Interviewer: The target is the histidine-containing phosphotransfer protein from Crotalaria pallida.

Target sequence: MEDKEILDMLLCDTIQSMKQEGAVDDYFLSLYSFKDHTRDPFTLDVLTSFCADARDAFKILIQLLNEPVLNYKLVEEYIFKVKGSALSVGAPRLAQAITNLQLPFQSGASKEECLKALNQAEQEYNSLEDRFRVCIELERKIISGVRGWESSKEKTEFDGARNSDATVDSSKEADEKAKAKGKAKIV

Starting binder: MIDIDDDDDDPYLYVIQLSDKKGILKLEVNINGKVKELEIDLSKIKSKEELDEVKKQFSELVEEIKRGSKYGSDRQYKLYLKRFNKILDELEK

The predicted pose of the binder on its target:
Amino acid sequence: MEDKEILDMLLCDTIQSMKQEGAVDDYFLSLYSFKDHTRDPFTLDVLTSFCADARDAFKILIQLLNEPVLNYKLVEEYIFKVKGSALSVGAPRLAQAITNLQLPFQSGASKEECLKALNQAEQEYNSLEDRFRVCIELERKIISGVRGWESSKEKTEFDGARNSDATVDSSKEADEKAKAKGKAKIV
Amino acid sequence: MIDIDDDDDDPYLYVIQLSDKKGILKLEVNINGKVKELEIDLSKIKSKEELDEVKKQFSELVEEIKRGSKYGSDRQYKLYLKRFNKILDELEK
Repeated sequence: MEDKEILDMLLCDTIQSMKQEGAVDDYFLSLYSFKDHTRDPFTLDVLTSFCADARDAFKILIQLLNEPVLNYKLVEEYIFKVKGSALSVGAPRLAQAITNLQLPFQSGASKEECLKALNQAEQEYNSLEDRFRVCIELERKIISGVRGWESSKEKTEFDGARNSDATVDSSKEADEKAKAKGKAKIV
Repeated sequence: MIDIDDDDDDPYLYVIQLSDKKGILKLEVNINGKVKELEIDLSKIKSKEELDEVKKQFSELVEEIKRGSKYGSDRQYKLYLKRFNKILDELEK
């Protein structure tokens, strides 16, 4: 079993687990229908960008809600930014947790009440971030393995002393470079 | 319940979503509860003229998205638009 096949299985298992828990929806799953593991790190870039922007938004919201005088417009701006990003990536449980902050904030709830709701939303985000980081790391390994294989192929062509199977046989040999799947699948 | 449609500088909810189910490609934009979408059955685009019309509709939607960029557009949203455009470009082949 190839390392790539194991990585794909783990990624699929992680995604299905998040879906089953309700942490992500079909928009999240759709991100993986567009990716091309060999050439396009689309899903990796989306998740990486989401996590960076969401973490920044929570940090800023904590700072703003701890100010002696609340900047209501700026707090609301960051609430909408992180809620919109959560809905866009397909994280409805996080989006709901942010709504649970938004509504009391807009209704004039106390600073303490808003900070409690923000803390709960951040706890939801921390849980989601942990799962997204697993997905990011798995995706990074899958992409890196493909690019490493392509680079090794180029080195083999330039290193004639080590390109023994391309010259010979290959119809045979316990040739590690091609015995995996590439030679077996190319007839 | 929440009305943020006072003027251009007020914050508002901004959602962009991309999906592909069995060759039906969909780009949805929700701006303060007002939804605009472009839905394309990729199997039904048979000519350059049909593809050019889809690209025109996409360009118009992108202009709507850019007008909202101050309040919700970031690297994530640009990645979605870039991906949709790449899919359309691949259809020319």

No binder here has been made or tested; all structures and outcomes are predictions.

How does the binder fare with K to E at position 44 and Q to L at position 76?

Designer: It ranks better and becomes the incumbent, the design new mutants build on. In the second helix, Q76 hydrogen-bonds to target S85, whereas L76 rests against V46 and S85 in a shifted pose. Hydrophobic packing probably helps, although position 44, which makes no lasting contact, could contribute.

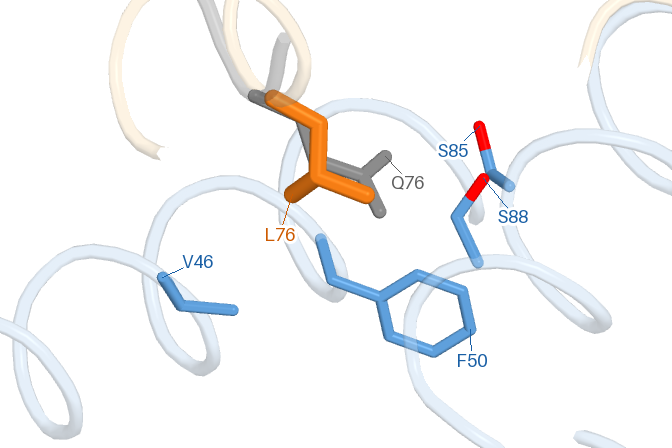
Q to L at position 76 near target V46 and S85, with the old side chain gray, the new orange and target residues blue. The close-ups each come from a single predicted structure, whose polar contacts are dashed; the text goes by what most predictions agree on, which may be fewer bonds.

Interviewer: What about D to L at position 52, F to L at 58 and L to G at 76?

Designer: The calculation strongly disfavors it and finds no reliable pose. Glycine removes the side chain lying against target V46 and may loosen the helix. The other mutations, outside the interface, could affect folding.

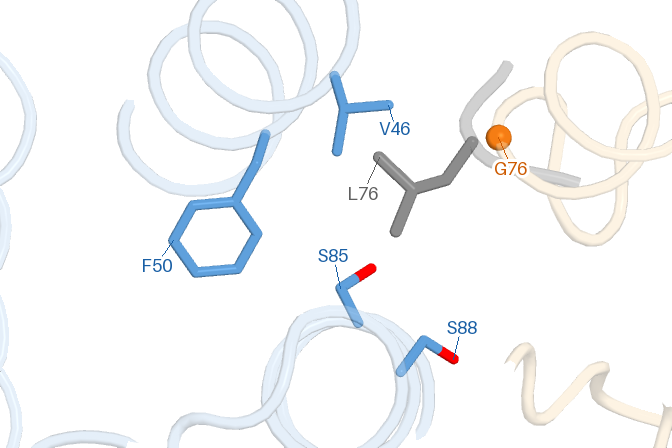
L to G at position 76, near target V46 and S85.

Interviewer: And Q to I at position 17, V to A at 54 and R to N at 75?

Designer: This mutant ranks worse. I17 still touches target Y27 but loses glutamine's hydrogen bonds to Y27 and the L87 backbone. N75 gives up a hydrogen bond to target S49 and a salt bridge to D53, while A54 loses target A184. Any of these could matter.

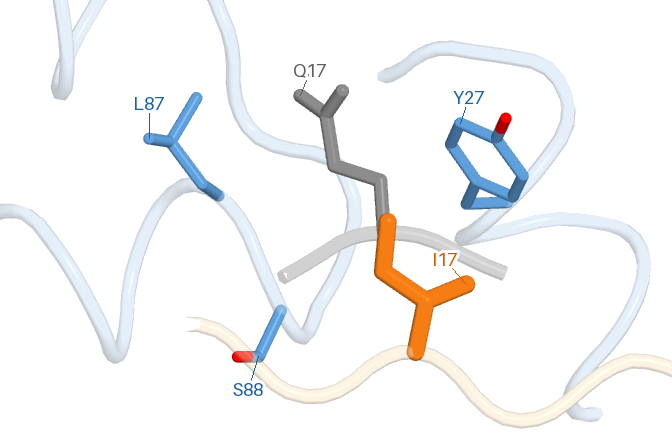
Q to I at position 17, beside target Y27 and L87.

Interviewer: Suppose it's D to E at position 52, S to A at 59 and R to P at 75?

Designer: That is expected to be a much weaker binder, and its placement is uncertain. Positions 52 and 59 have no target contacts to lose, so suspicion falls on proline, which cannot reproduce arginine's bonds to target S49 and D53.

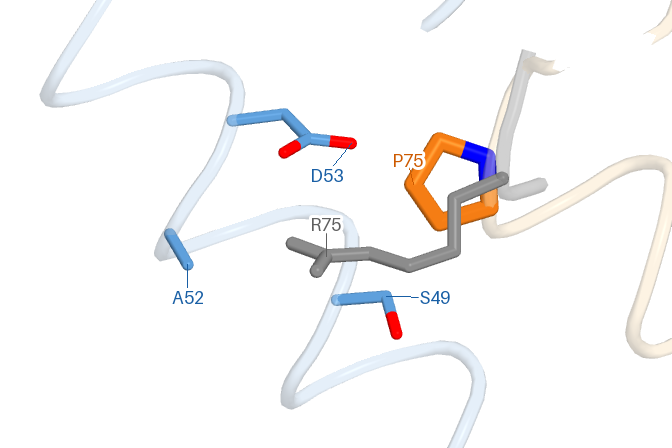
R to P at position 75, near target S49 and D53.

Interviewer: How about D to N at position 9, R to M at 75 and Y to E at 80?

Designer: It ranks far worse and docks differently. N9 loses target K73, and M75 trades polar bonds for packing. E80 hydrogen-bonds to target S88 but lacks the ring that nestles against L31, F42 and V46, a greasy patch probably ill suited to charge.

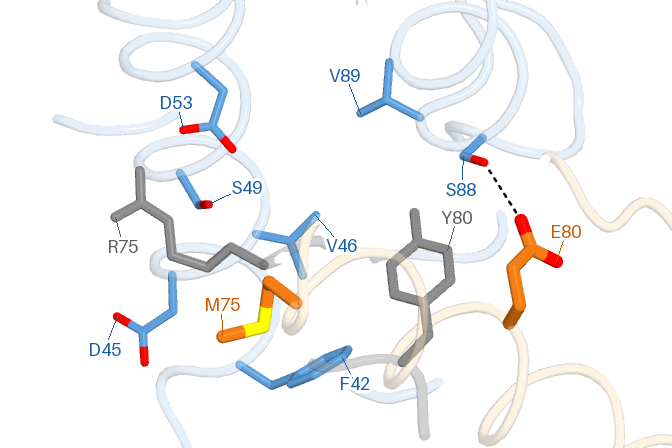
R to M at position 75 and Y to E at 80, with target F42, V46 and S88.

Interviewer: And E to R at position 37 with Y to D at 80?

Designer: Heavily disfavored, with no dependable pose. Again an acid replaces tyrosine at that hydrophobic patch, the likeliest cause, though changing E37, which touches target V187, may also count.

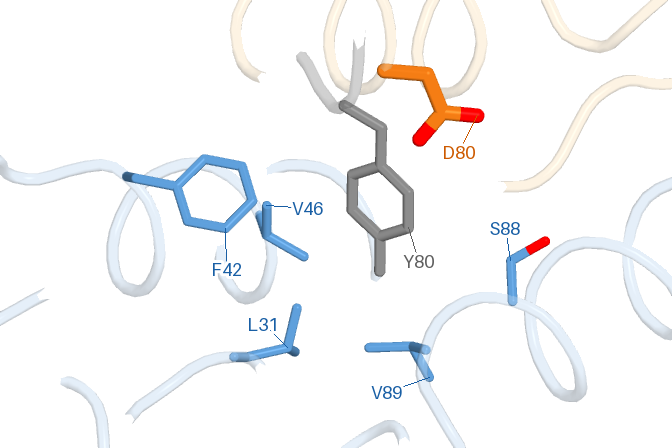
Y to D at position 80, near target L31, F42 and V46.

Interviewer: What comes of D to Q at position 9 and Q to M at 17?

Designer: A weaker binder is expected. Position 9 exchanges its salt bridge with target K73 for a backbone hydrogen bond. M17 lies against target Y27 without glutamine's hydrogen bonds, suggesting that packing alone is insufficient there.

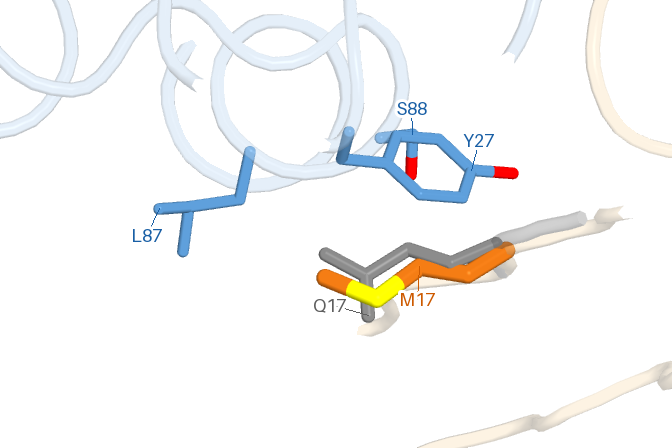
Q to M at position 17, beside target Y27 and L87.

Interviewer: L to Y at position 25, with D to E at 52?

Designer: The ranking hardly moves, so the incumbent stays. Either side chain at 25 leans on target F34, and position 52 remains out of contact. The larger ring apparently adds little.

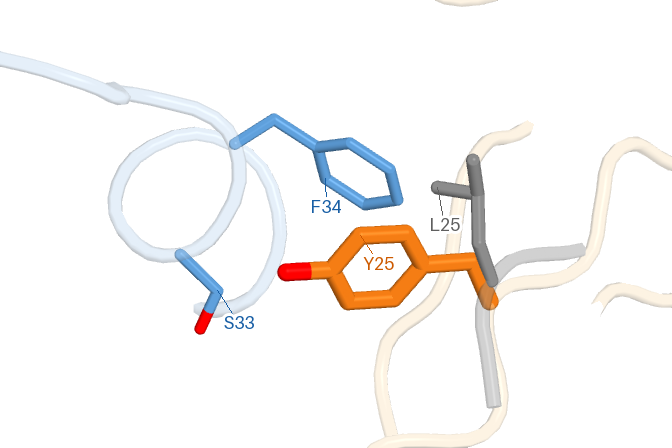
L to Y at position 25, beside target F34.

Interviewer: Consider L to F at position 18, K to H at 86 and L to D at 88.

Designer: That ranks much worse. The pose shifts, F18 loses leucine's contact with target F34, and H86 loses the salt bridge to target D40. Binder position 88 stays off the interface, but aspartate there might destabilize the helix.

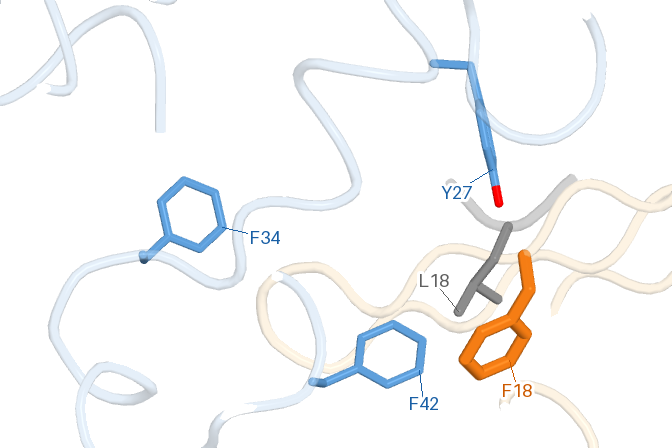
L to F at position 18, with target Y27, F34 and F42.

Interviewer: What of Q to P at position 17, K to N at 56 and R to Y at 83?

Designer: It is strongly disfavored. P17 loses glutamine's bonds and may distort its strand, while Y83 gains a hydrogen bond to target D45 but forfeits the D40 salt bridge. Position 56 stays clear of the target. Despite new contacts, the shifted binder pulls P11 away from target K73, E76 and E77.

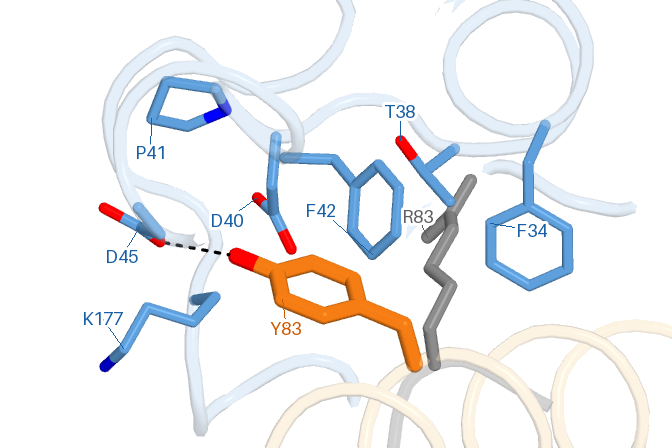
R to Y at position 83, among target F34, D40, F42 and D45.

Interviewer: And L to H at position 76, L to M at 79 and K to N at 82?

Designer: Roughly level with the incumbent, so it isn't kept. H76 touches target F50 and S85, M79 retains target D45 and V46 while adding S49, and N82 makes no contact. Positions 76 and 79 seem to tolerate some other side chains that pack.

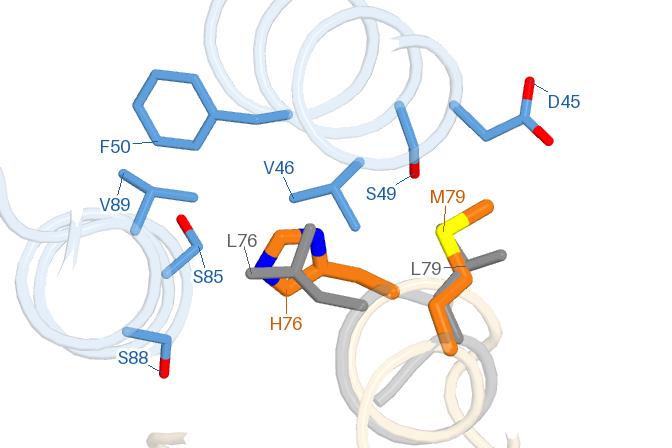
L to H at position 76 and L to M at 79, with target V46, F50 and S85.

Interviewer: How about D to N at position 9, D to S at 20 and K to R at 86?

Designer: It ranks about the same, leaving the incumbent in place. N9 loses the salt bridge to target K73 but bonds through its backbone. S20 keeps target F34 and adds a backbone hydrogen bond to S30. R86 pairs with target D36 instead of D40. These exchanges may be minor or may cancel.

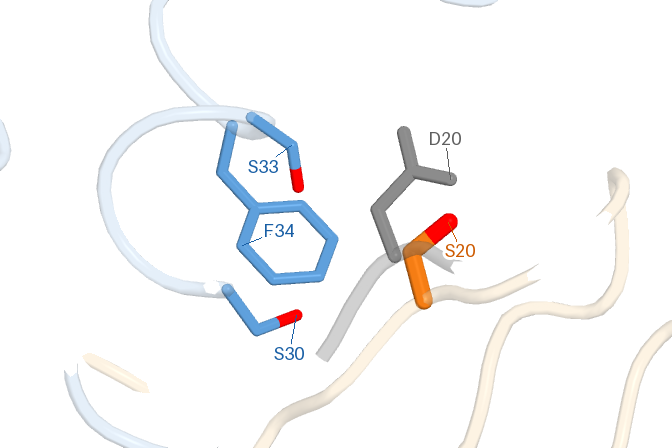
D to S at position 20, near target S30 and F34.

Interviewer: Q to L at position 17, E to R at 50 and S to D at 59?

Designer: The calculation disfavors it. L17 replaces glutamine's contacts with just a backbone hydrogen bond to target S30, and binder P11 again slips from its site. Positions 50 and 59 have little or no target contact, which points toward position 17.

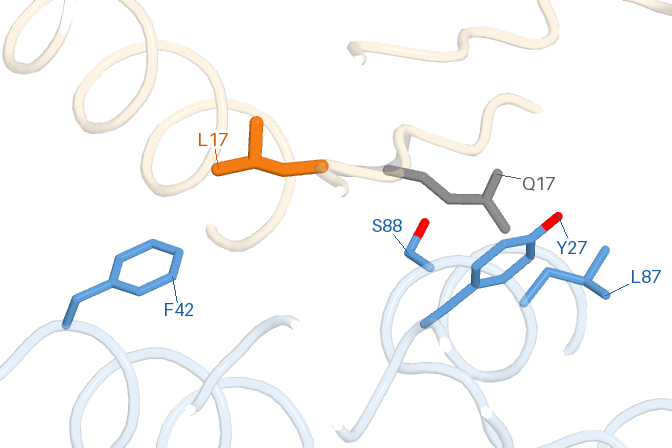
Q to L at position 17, with target Y27, L87 and S88.

Interviewer: What happens with K to Q at position 56 and N to P at 85?

Designer: It ranks worse. Neither position holds a target contact before or after, so contacts don't explain it. Proline may disrupt the second helix, consistent with the shifted pose.

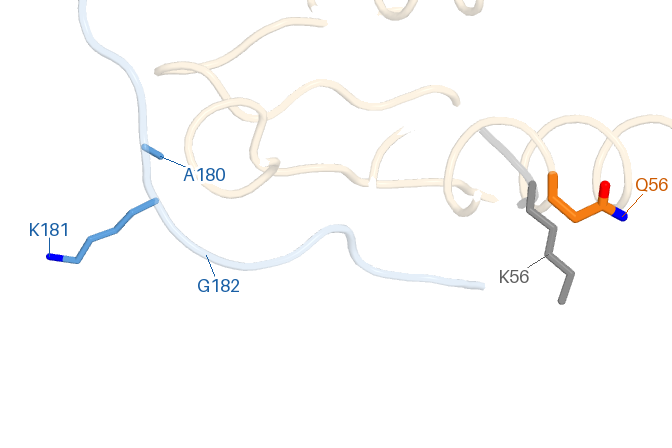
K to Q at position 56, with target A180, K181 and G182.

Interviewer: And Y to K at position 12, K to D at 22 and E to D at 50?

Designer: This is expected to be a stronger binder and becomes the incumbent. Position 12 only grazes target F80 either way, 22 makes no contact, and 50 stops brushing target K183. The pose shifts and binder G72 gains a backbone hydrogen bond to target K81, so the benefit may be indirect.

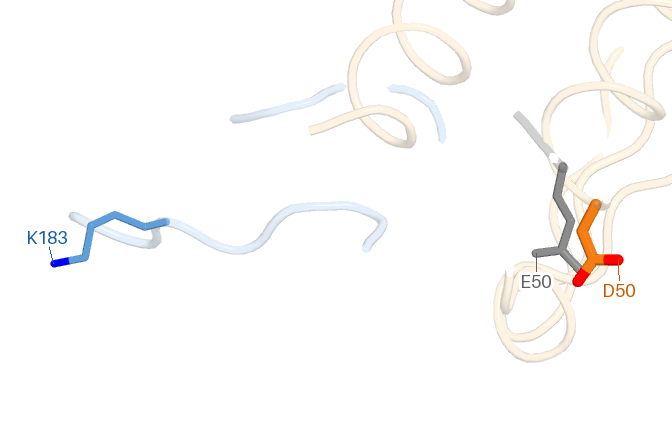
E to D at position 50, with target K183.

Interviewer: What about I to V at position 16, E to I at 39 and E to S at 90?

Designer: Essentially a tie, and the incumbent stands. Position 16 bonds to target S88 through its backbone, which valine preserves, and 39 stays outside the interface. S90 removes a negative charge near target D36, without evident benefit.

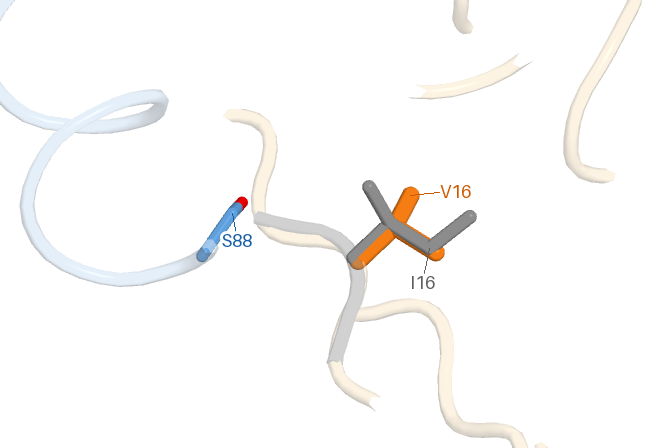
I to V at position 16, beside target S88.

Interviewer: And Q to I at position 17 with L to M at 76?

Designer: It ranks far worse. I17 loses glutamine's hydrogen bonds, and M76 leaves target V46 and V89 for S88. In the shifted pose, binder Y80 also loses target L31 and its bond to the S88 backbone. Either mutation could be responsible.

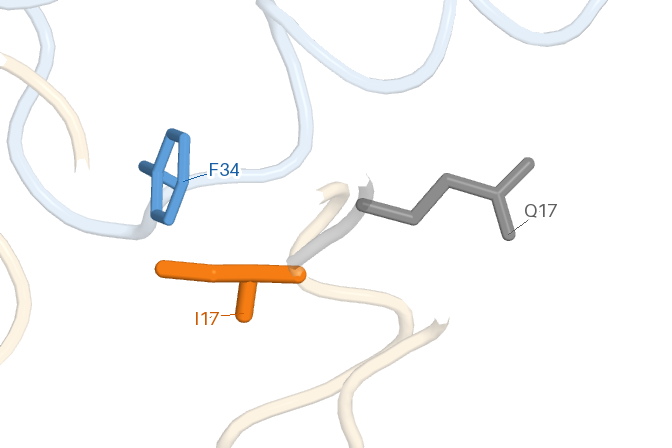
Q to I at position 17, with target F34.

Interviewer: Which design ranks best overall?

Designer: The one carrying Y to K at position 12, K to D at 22, K to E at 44, E to D at 50 and Q to L at 76: MIDIDDDDDDPKLYVIQLSDKDGILKLEVNINGKVKELEIDLSEIKSKEDLDEVKKQFSELVEEIKRGSKYGSDRLYKLYLKRFNKILDELEK

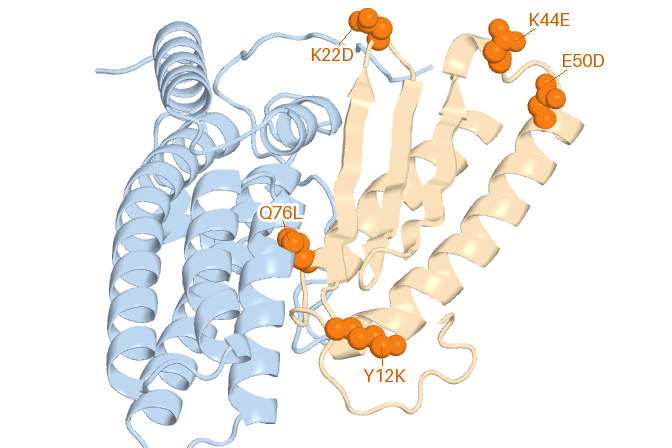
The final complex, with the target pale blue, the binder pale orange and mutated side chains as orange spheres.

Interviewer: What does this target want from a binder?

Designer: The mutations come in groups, so individual roles are inferred. The predictions favor a strand and a helix covering the target's hydrophobic surface: tyrosine at 80 against target L31, F42 and V46, leucine at 18 against F34 and F42, and a packing side chain such as leucine at 76 against V46 and V89. The binder's P11 loop extends that coverage to target F80.

Around these, they favor polar partners: glutamine at 17 for target Y27 and the L87 backbone, arginine at 75 for target D53, and arginine at 83 for target D36 and D40. They disfavor mutants with nonpolar residues at 17, acids at 80, glycine at 76, or proline at 17, 75 or 85.